Interviewer: A bulky tryptophan stands out on the helical site of our target, a DUF4286 family protein from Ignavibacteriota. The binder is an antibody Fv.

Target: MIRYNVSVSVPQDLVGEWESWMREKHIADVVATGKFISAQLWRVLEPESADSVQFSVEYTAENLAEYEEYRAKYAPALQADHTTIFGTRVTASRRVLSEIQQW

Starting design: VH: EVQLVQSGAEVKKPGASVKVSCKASGYTFTKYMMSWVRQAPGQRLEWMGYIIRDGSMIKYNEKFTGRVTITRDTSASTAYMELSSLRSEDTAVYYCARIRPIVTDDDEDDSEYWGQGTLVTVSS VL: DIQMTQSPSSLSASVGDRVTITCRASQDVGKRLNWYQQKPGKAPKLLLYYASNLESGVPSRFSGSGSGTDYTLTISSLQPEDFATYFCQQNLGPEYTFGGGTKVEIK

Predicted complex (target, then binder):
Amino acid sequence: MIRYNVSVSVPQDLVGEWESWMREKHIADVVATGKFISAQLWRVLEPESADSVQFSVEYTAENLAEYEEYRAKYAPALQADHTTIFGTRVTASRRVLSEIQQW
Amino acid sequence: EVQLVQSGAEVKKPGASVKVSCKASGYTFTKYMMSWVRQAPGQRLEWMGYIIRDGSMIKYNEKFTGRVTITRDTSASTAYMELSSLRSEDTAVYYCARIRPIVTDDDEDDSEYWGQGTLVTVSS
Amino acid sequence: DIQMTQSPSSLSASVGDRVTITCRASQDVGKRLNWYQQKPGKAPKLLLYYASNLESGVPSRFSGSGSGTDYTLTISSLQPEDFATYFCQQNLGPEYTFGGGTKVEIK
């Protein structure tokens, strides 16, 4: 299993709009590519940030090849959708994780 | 060869429910989003909701939340839309549609297809 | 919440005319804009997606342009089969919303 993690910093005044669009549209669009088997949206409680709220969006892919196809074919257009609405005020960083073991 | 065939017209009384079916053929049913749209006489199209993949993700237009239920039977390649507590303003043609994905896979036919429509008349 | 406003609401034209229909979104939709054709008693037919891309089987006399909030459908030389109502639709979300339509009638 591969975990695609998107860590997102959202200014306080955009949290409502960002969370709504993520839950009601964007995450569904990402999953609809067929490259991820599941998604989760998490609010980061620690560490805190003074001016923004941190979120973690967790997508699970069957394997690395599915993630790599997502990145190559689908991610640019889907990231452009996010930029159209939120510009540069919402920032993101990304990690790709390989599961070693689950308990 | 893609076809979406909807159930026949219905006449209902206020307060009843209606369940419209949409049978799909000619493609991998779970690959594409199925959307429901209605059109009252002389009015613009109104999106009602969608269901994608294995049915794990469903979104409703908030105007219909609480009255609309979208389901599917993957073994029968059939989608369903049920609208409850019918009112006269729910008189409309109800469409299912296989929506073109917003990001396409160049290995598949991604064209958009619509069912023929189902007239639901709510008469007092 | 994204409202779609079409102009004009109707127009009369002759075969061979160039027809232009406009659609304005209440906010930037990032070219996530479709155009549909609908004839009486029929389901809508997708003509254009992502503002300017032709759906398969759609004649090249149909074209789309625009960005941001302002989008245009153009029919370069109107044919008898093009007398219909045309709708824009945004799919940036979170909801999908349609314009009120533009009826193209024979003069």

How should we read what follows?

Designer: Structures and binding outcomes alike are computed predictions, not measurements. That tryptophan is the target's Trp21. Binder residues are marked VH or VL and numbered sequentially along each chain; the others belong to the target. Each mutant is built on and compared with the running best, initially the starting design.

Interviewer: What about threonine in place of VL Arg32, which forms a salt bridge with Asp81, plus glutamine in place of VH Asp106, which has no steady contact?

Designer: Computed binding goes down sharply, and no reliable pose emerges. Losing the salt bridge is a plausible cause, though two swaps are involved.

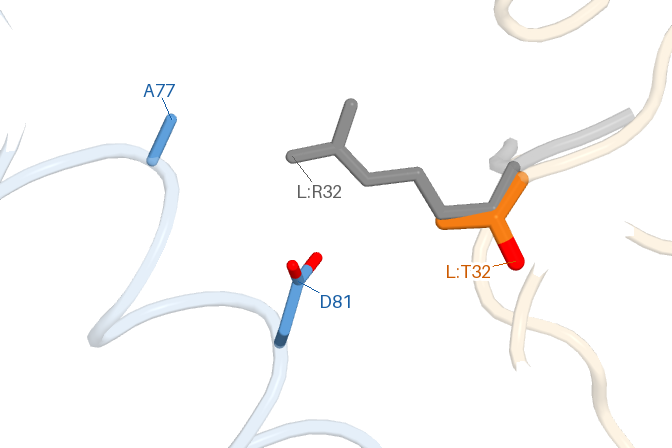
Threonine (orange) in place of VL Arg32 (gray), overlaid on the earlier pose near the target's Ala77 and Asp81 (blue). Each close-up shows one of several predicted models, with close polar atoms joined by dashes; the text counts only contacts that most of the models share.

Interviewer: VL Gly93 just grazes Trp21 and Lys25. What does proline do there?

Designer: It sends computed binding far down, leaving the placement uncertain. Proline's ring may force an unsuitable backbone shape on CDR-L3.

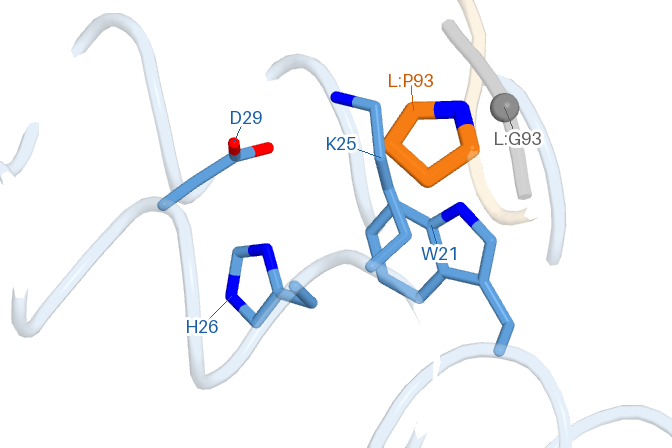
Proline in place of VL Gly93, overlaid near Trp21 and Lys25.

Interviewer: VL Leu92 makes a backbone hydrogen bond to Trp21 and rests against Asp81 and Ile85, while VL Tyr96 lies against Lys25. Suppose they become tyrosine and histidine, respectively?

Designer: Computed binding goes down steeply, with no dependable pose. Tyrosine could crowd leucine's niche, or histidine could cover Lys25 poorly.

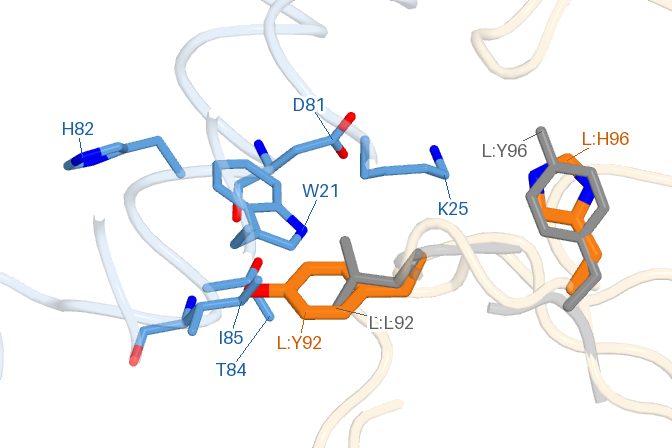
Tyrosine in place of VL Leu92 and histidine in place of VL Tyr96, overlaid near Trp21, Lys25 and Ile85.

Interviewer: And glutamate in place of VH Thr104, which brushes Tyr74?

Designer: Computed binding goes down. Glutamate only skims Lys73 and Tyr74. VH Asp105 gains a hydrogen bond to Tyr74, but VH Tyr50 leaves Ala28, so the cost may lie away from the swap.

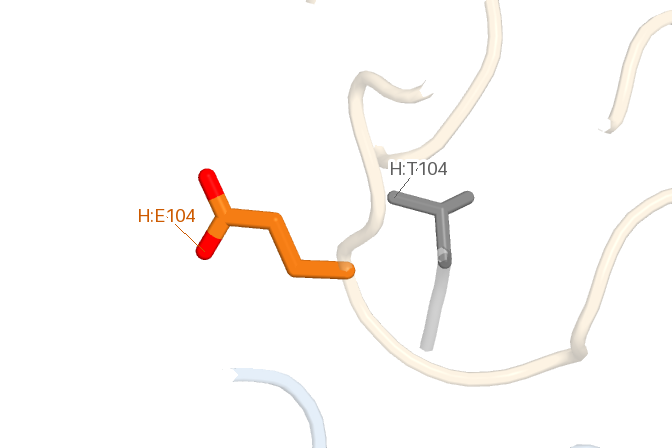
Glutamate in place of VH Thr104, with no target residue close enough to draw.

Interviewer: Take tyrosine in place of VL Asn91, whose backbone hydrogen-bonds to Lys25, and tryptophan in place of VL Tyr96, which lies against that lysine.

Designer: Down goes computed binding, by a lot, and the complex is no longer confidently modelled. There may be too little room around Lys25 for the added bulk.

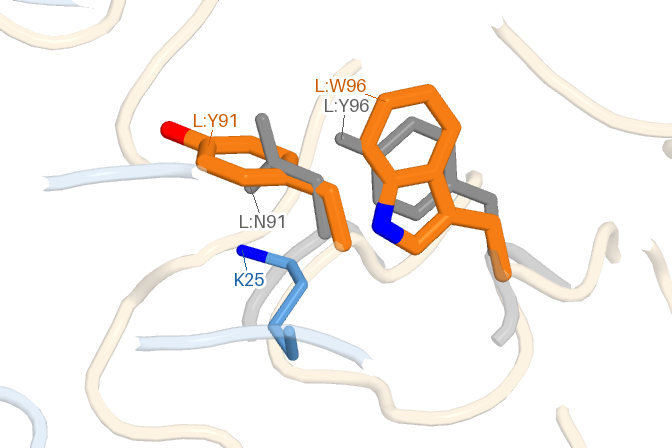
Tyrosine in place of VL Asn91 and tryptophan in place of VL Tyr96, overlaid near Lys25.

Interviewer: VH Asp105 sits near the like-charged Glu69. What if it becomes asparagine, with histidine in place of VL Arg32, Asp81's partner?

Designer: Computed binding goes far down, without a trustworthy pose. Histidine is shorter and mostly neutral, so it probably cannot keep the salt bridge.

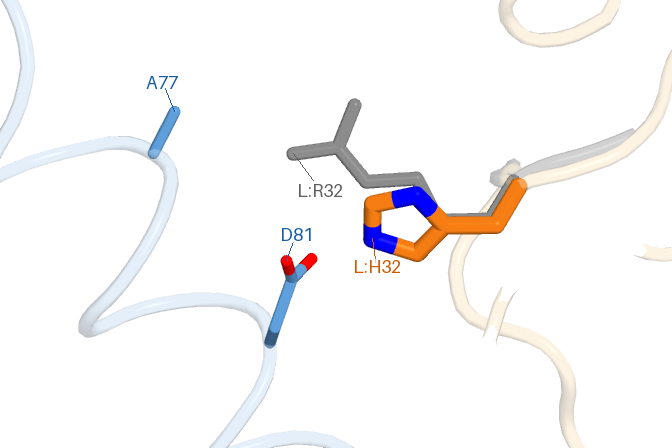
Histidine in place of VL Arg32, overlaid near Ala77 and Asp81.

Interviewer: What about tyrosine alone in place of VL Arg32, opposite Asp81?

Designer: That single swap takes computed binding down heavily and leaves the pose unresolved. All three replacements lack arginine's charge and reach, which suggests that Asp81 needs a long, positive partner.

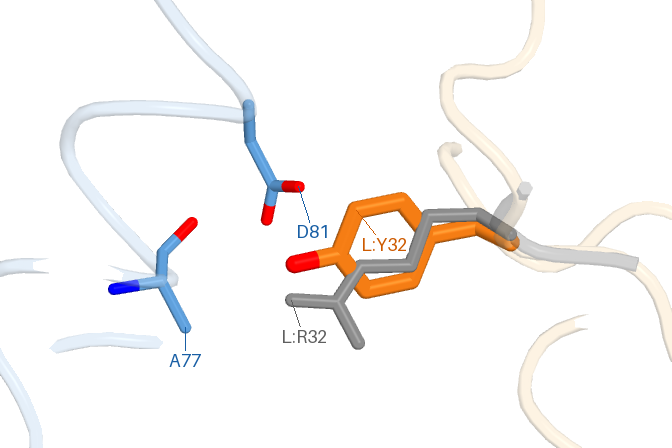
Tyrosine in place of VL Arg32, overlaid near Ala77 and Asp81.

Interviewer: Now isoleucine in place of VH Val103, which contacts Tyr74 and Leu78, and tyrosine in place of VL Gly30, which grazes Thr84?

Designer: Computed binding goes down a long way, and no convincing arrangement appears. Both swaps add bulk, so either might cause crowding.

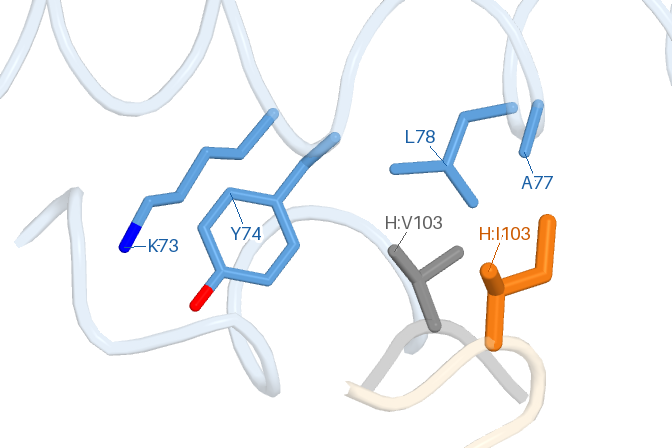
Isoleucine in place of VH Val103, overlaid near Tyr74 and Leu78.

Interviewer: How about glutamate in place of VH Asp105, near Glu69, and tryptophan in place of VL Asp28, which touches Thr84?

Designer: The pair drives computed binding far down, with no credible pose. Glutamate keeps the possible repulsion and tryptophan may not fit, but the cause stays open.

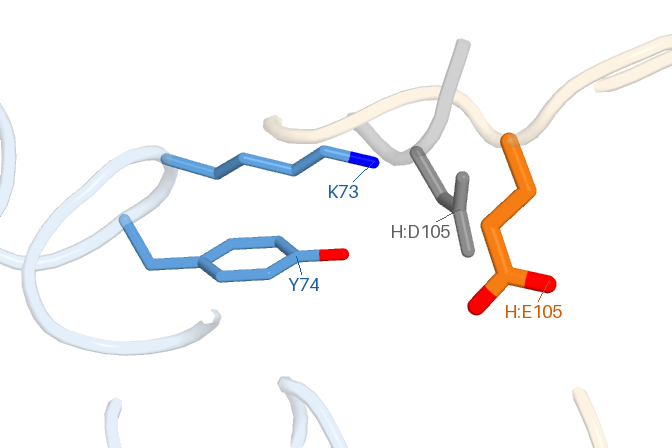
Glutamate in place of VH Asp105, overlaid near Lys73 and Tyr74.

Interviewer: Back to VL Gly93, lightly touching Trp21 and Lys25. What does tyrosine do?

Designer: Computed binding goes up, making this the running best. The ring settles against Ile85, and VL Pro94 gains contact with Lys25. Tyrosine likely covers hydrophobic surface that glycine leaves bare, without proline's backbone constraint.

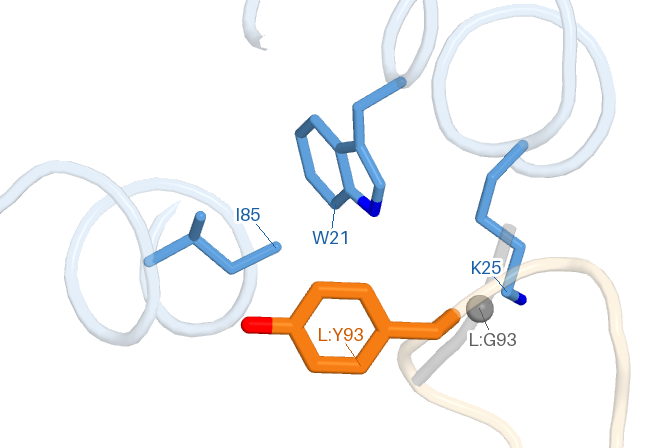
Tyrosine in place of VL Gly93, with Trp21, Lys25 and Ile85.

Interviewer: Then arginine in place of that VL Tyr93, now against Ile85, with threonine in place of VH Asp106, which lacks a steady partner?

Designer: Computed binding goes down. Arginine keeps Ile85 and adds a salt bridge to Glu17, while threonine finds no lasting contact. But VH Ile102 loses Leu78, VL Tyr50 loses Ala77 and VL Pro94 loses Glu24. The new bridge apparently cannot repay that packing.

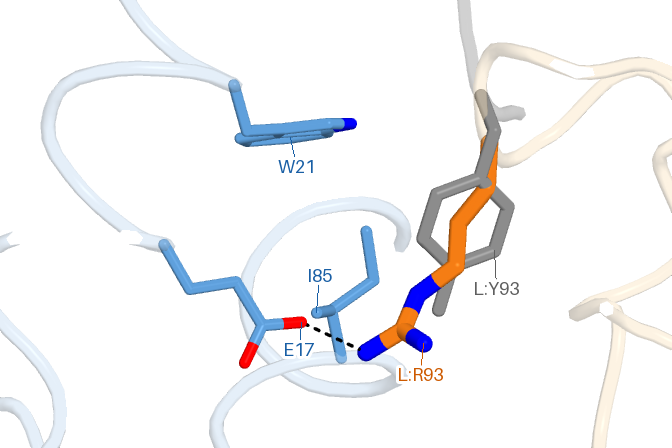
Arginine in place of VL Tyr93, with Glu17, Trp21 and Ile85.

Interviewer: Consider valine in place of VH Ile52, which rests on Ala28, and serine in place of VH Val103, on Tyr74.

Designer: Together they bring computed binding up, and both enter the running best. Valine meets Val31 and Ala32, and serine keeps Tyr74. VH Met33 reaches Ala28, and VH Lys31 reaches Gly34, though near the like-charged Lys35. Smaller side chains may let VH sit closer, but neither swap earns separate credit.

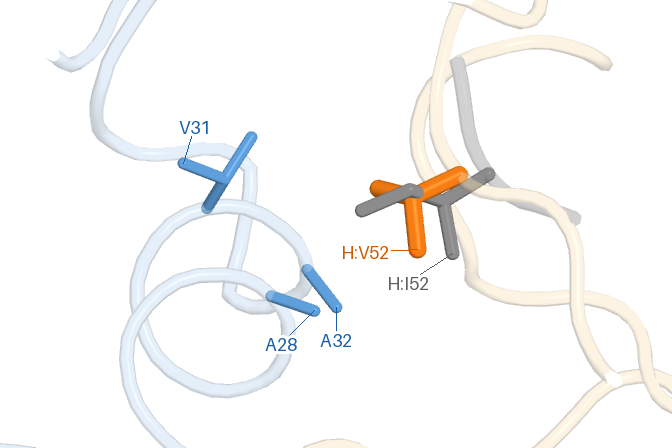
Valine in place of VH Ile52, with Ala28, Val31 and Ala32.

Interviewer: VH Ile102 contacts Asp29 and Leu78; VL Leu92 holds Trp21, Asp81, Thr84 and Ile85. What if they become tyrosine and isoleucine, respectively?

Designer: That takes computed binding down. Isoleucine preserves leucine's contacts, whereas tyrosine gives up Asp29 and Leu78 and merely brushes Tyr74 and Ala77. The ring is the likelier problem, perhaps too large to sit there.

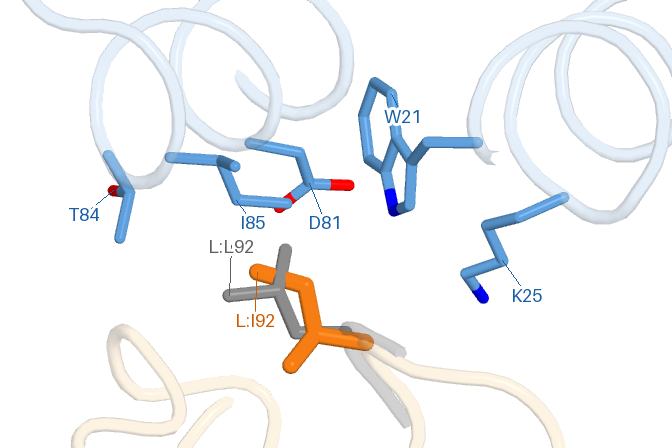
Isoleucine in place of VL Leu92, with Trp21, Asp81 and Ile85.

Interviewer: And valine back in place of VH Ser103, on Tyr74, with aspartate in place of VL Asn91, backbone-bonded to Lys25?

Designer: Computed binding goes down. Both contacts survive, but VH Lys31 leaves Gly34 and Lys35, and VH Arg53 loses Ile37. This fits a preference for serine, although the new negative charge could also be responsible.

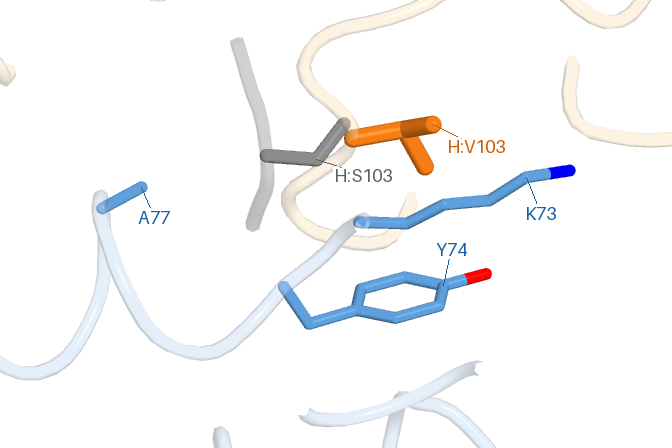
Valine in place of VH Ser103, with Lys73, Tyr74 and Ala77.

Interviewer: What of phenylalanine in place of VH Met33, which covers Ala28 and Ala32, and isoleucine in place of VL Tyr93, on Ile85?

Designer: Computed binding holds about level, so the running best stays. The pose shifts, with phenylalanine keeping only Ala28 and isoleucine still meeting Ile85. Gains, such as VH Arg53 on Ala32, seem to offset losses, such as VH Tyr50 on Ala28.

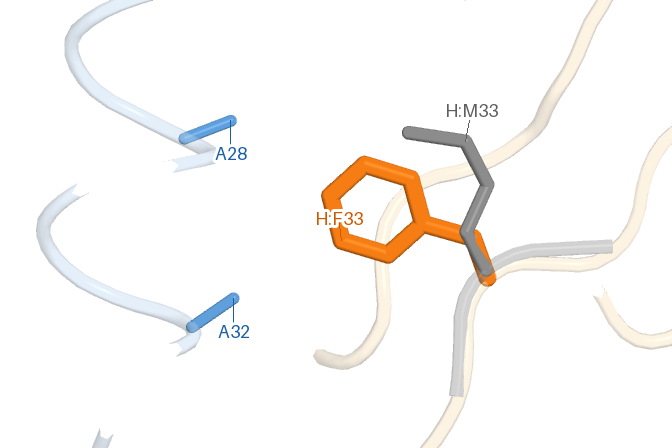
Phenylalanine in place of VH Met33, with Ala28 and Ala32 in the new pose.

Interviewer: And threonine in place of VH Ile102, against Asp29 and Leu78, with phenylalanine in place of VL Tyr93, against Ile85?

Designer: Computed binding goes up, and both swaps are kept. Threonine lies against Ala77 and Leu78, and phenylalanine retains Ile85, so tyrosine's hydroxyl looks dispensable. A small, partly polar threonine may suit the acidic surroundings, but either swap could supply the gain.

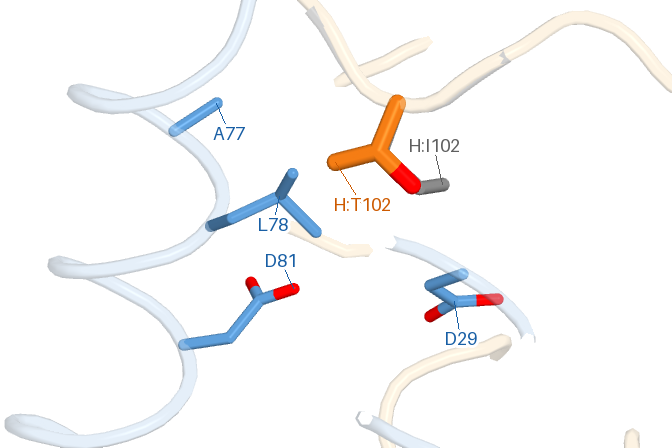
Threonine in place of VH Ile102, with Asp29, Ala77, Leu78 and Asp81.

Interviewer: Which design comes out best overall?

Designer: That one, carrying VH Val52, VH Thr102, VH Ser103 and VL Phe93. Its computed binding is far above the start's, with a confidently predicted interface.

Final design: VH: EVQLVQSGAEVKKPGASVKVSCKASGYTFTKYMMSWVRQAPGQRLEWMGYIVRDGSMIKYNEKFTGRVTITRDTSASTAYMELSSLRSEDTAVYYCARIRPTSTDDDEDDSEYWGQGTLVTVSS VL: DIQMTQSPSSLSASVGDRVTITCRASQDVGKRLNWYQQKPGKAPKLLLYYASNLESGVPSRFSGSGSGTDYTLTISSLQPEDFATYFCQQNLFPEYTFGGGTKVEIK

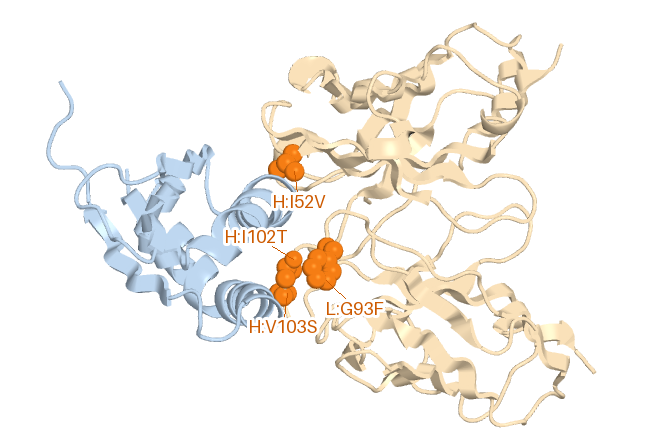
The final complex, with the target pale blue, the binder pale orange and the changed side chains as orange spheres.

Interviewer: So what does this target want from a binder?

Designer: The predictions favor arginine at VL 32, bridging Asp81 and, in the final model, Asp29. They favor a hydrophobic side chain at VL 93 against Ile85, with the best designs carrying a ring. Around Trp21 and Lys25, they favor keeping VL Asn91, VL Leu92 and VL Tyr96.

On VH, they lean toward compact residues, though only from paired swaps: valine at 52 against Val31 and Ala32, threonine at 102 against Ala77 and Leu78, and serine at 103 against Tyr74. Salt bridges from VH Lys59 to Glu24, and from VH Asp107 and VH Asp110 to Lys73, also feature but go untested.

The predictions argue against replacing VL Arg32, putting proline at VL 93, adding bulk at VL 91, VL 92 or VH 102, and trading packing for an extra charge pair.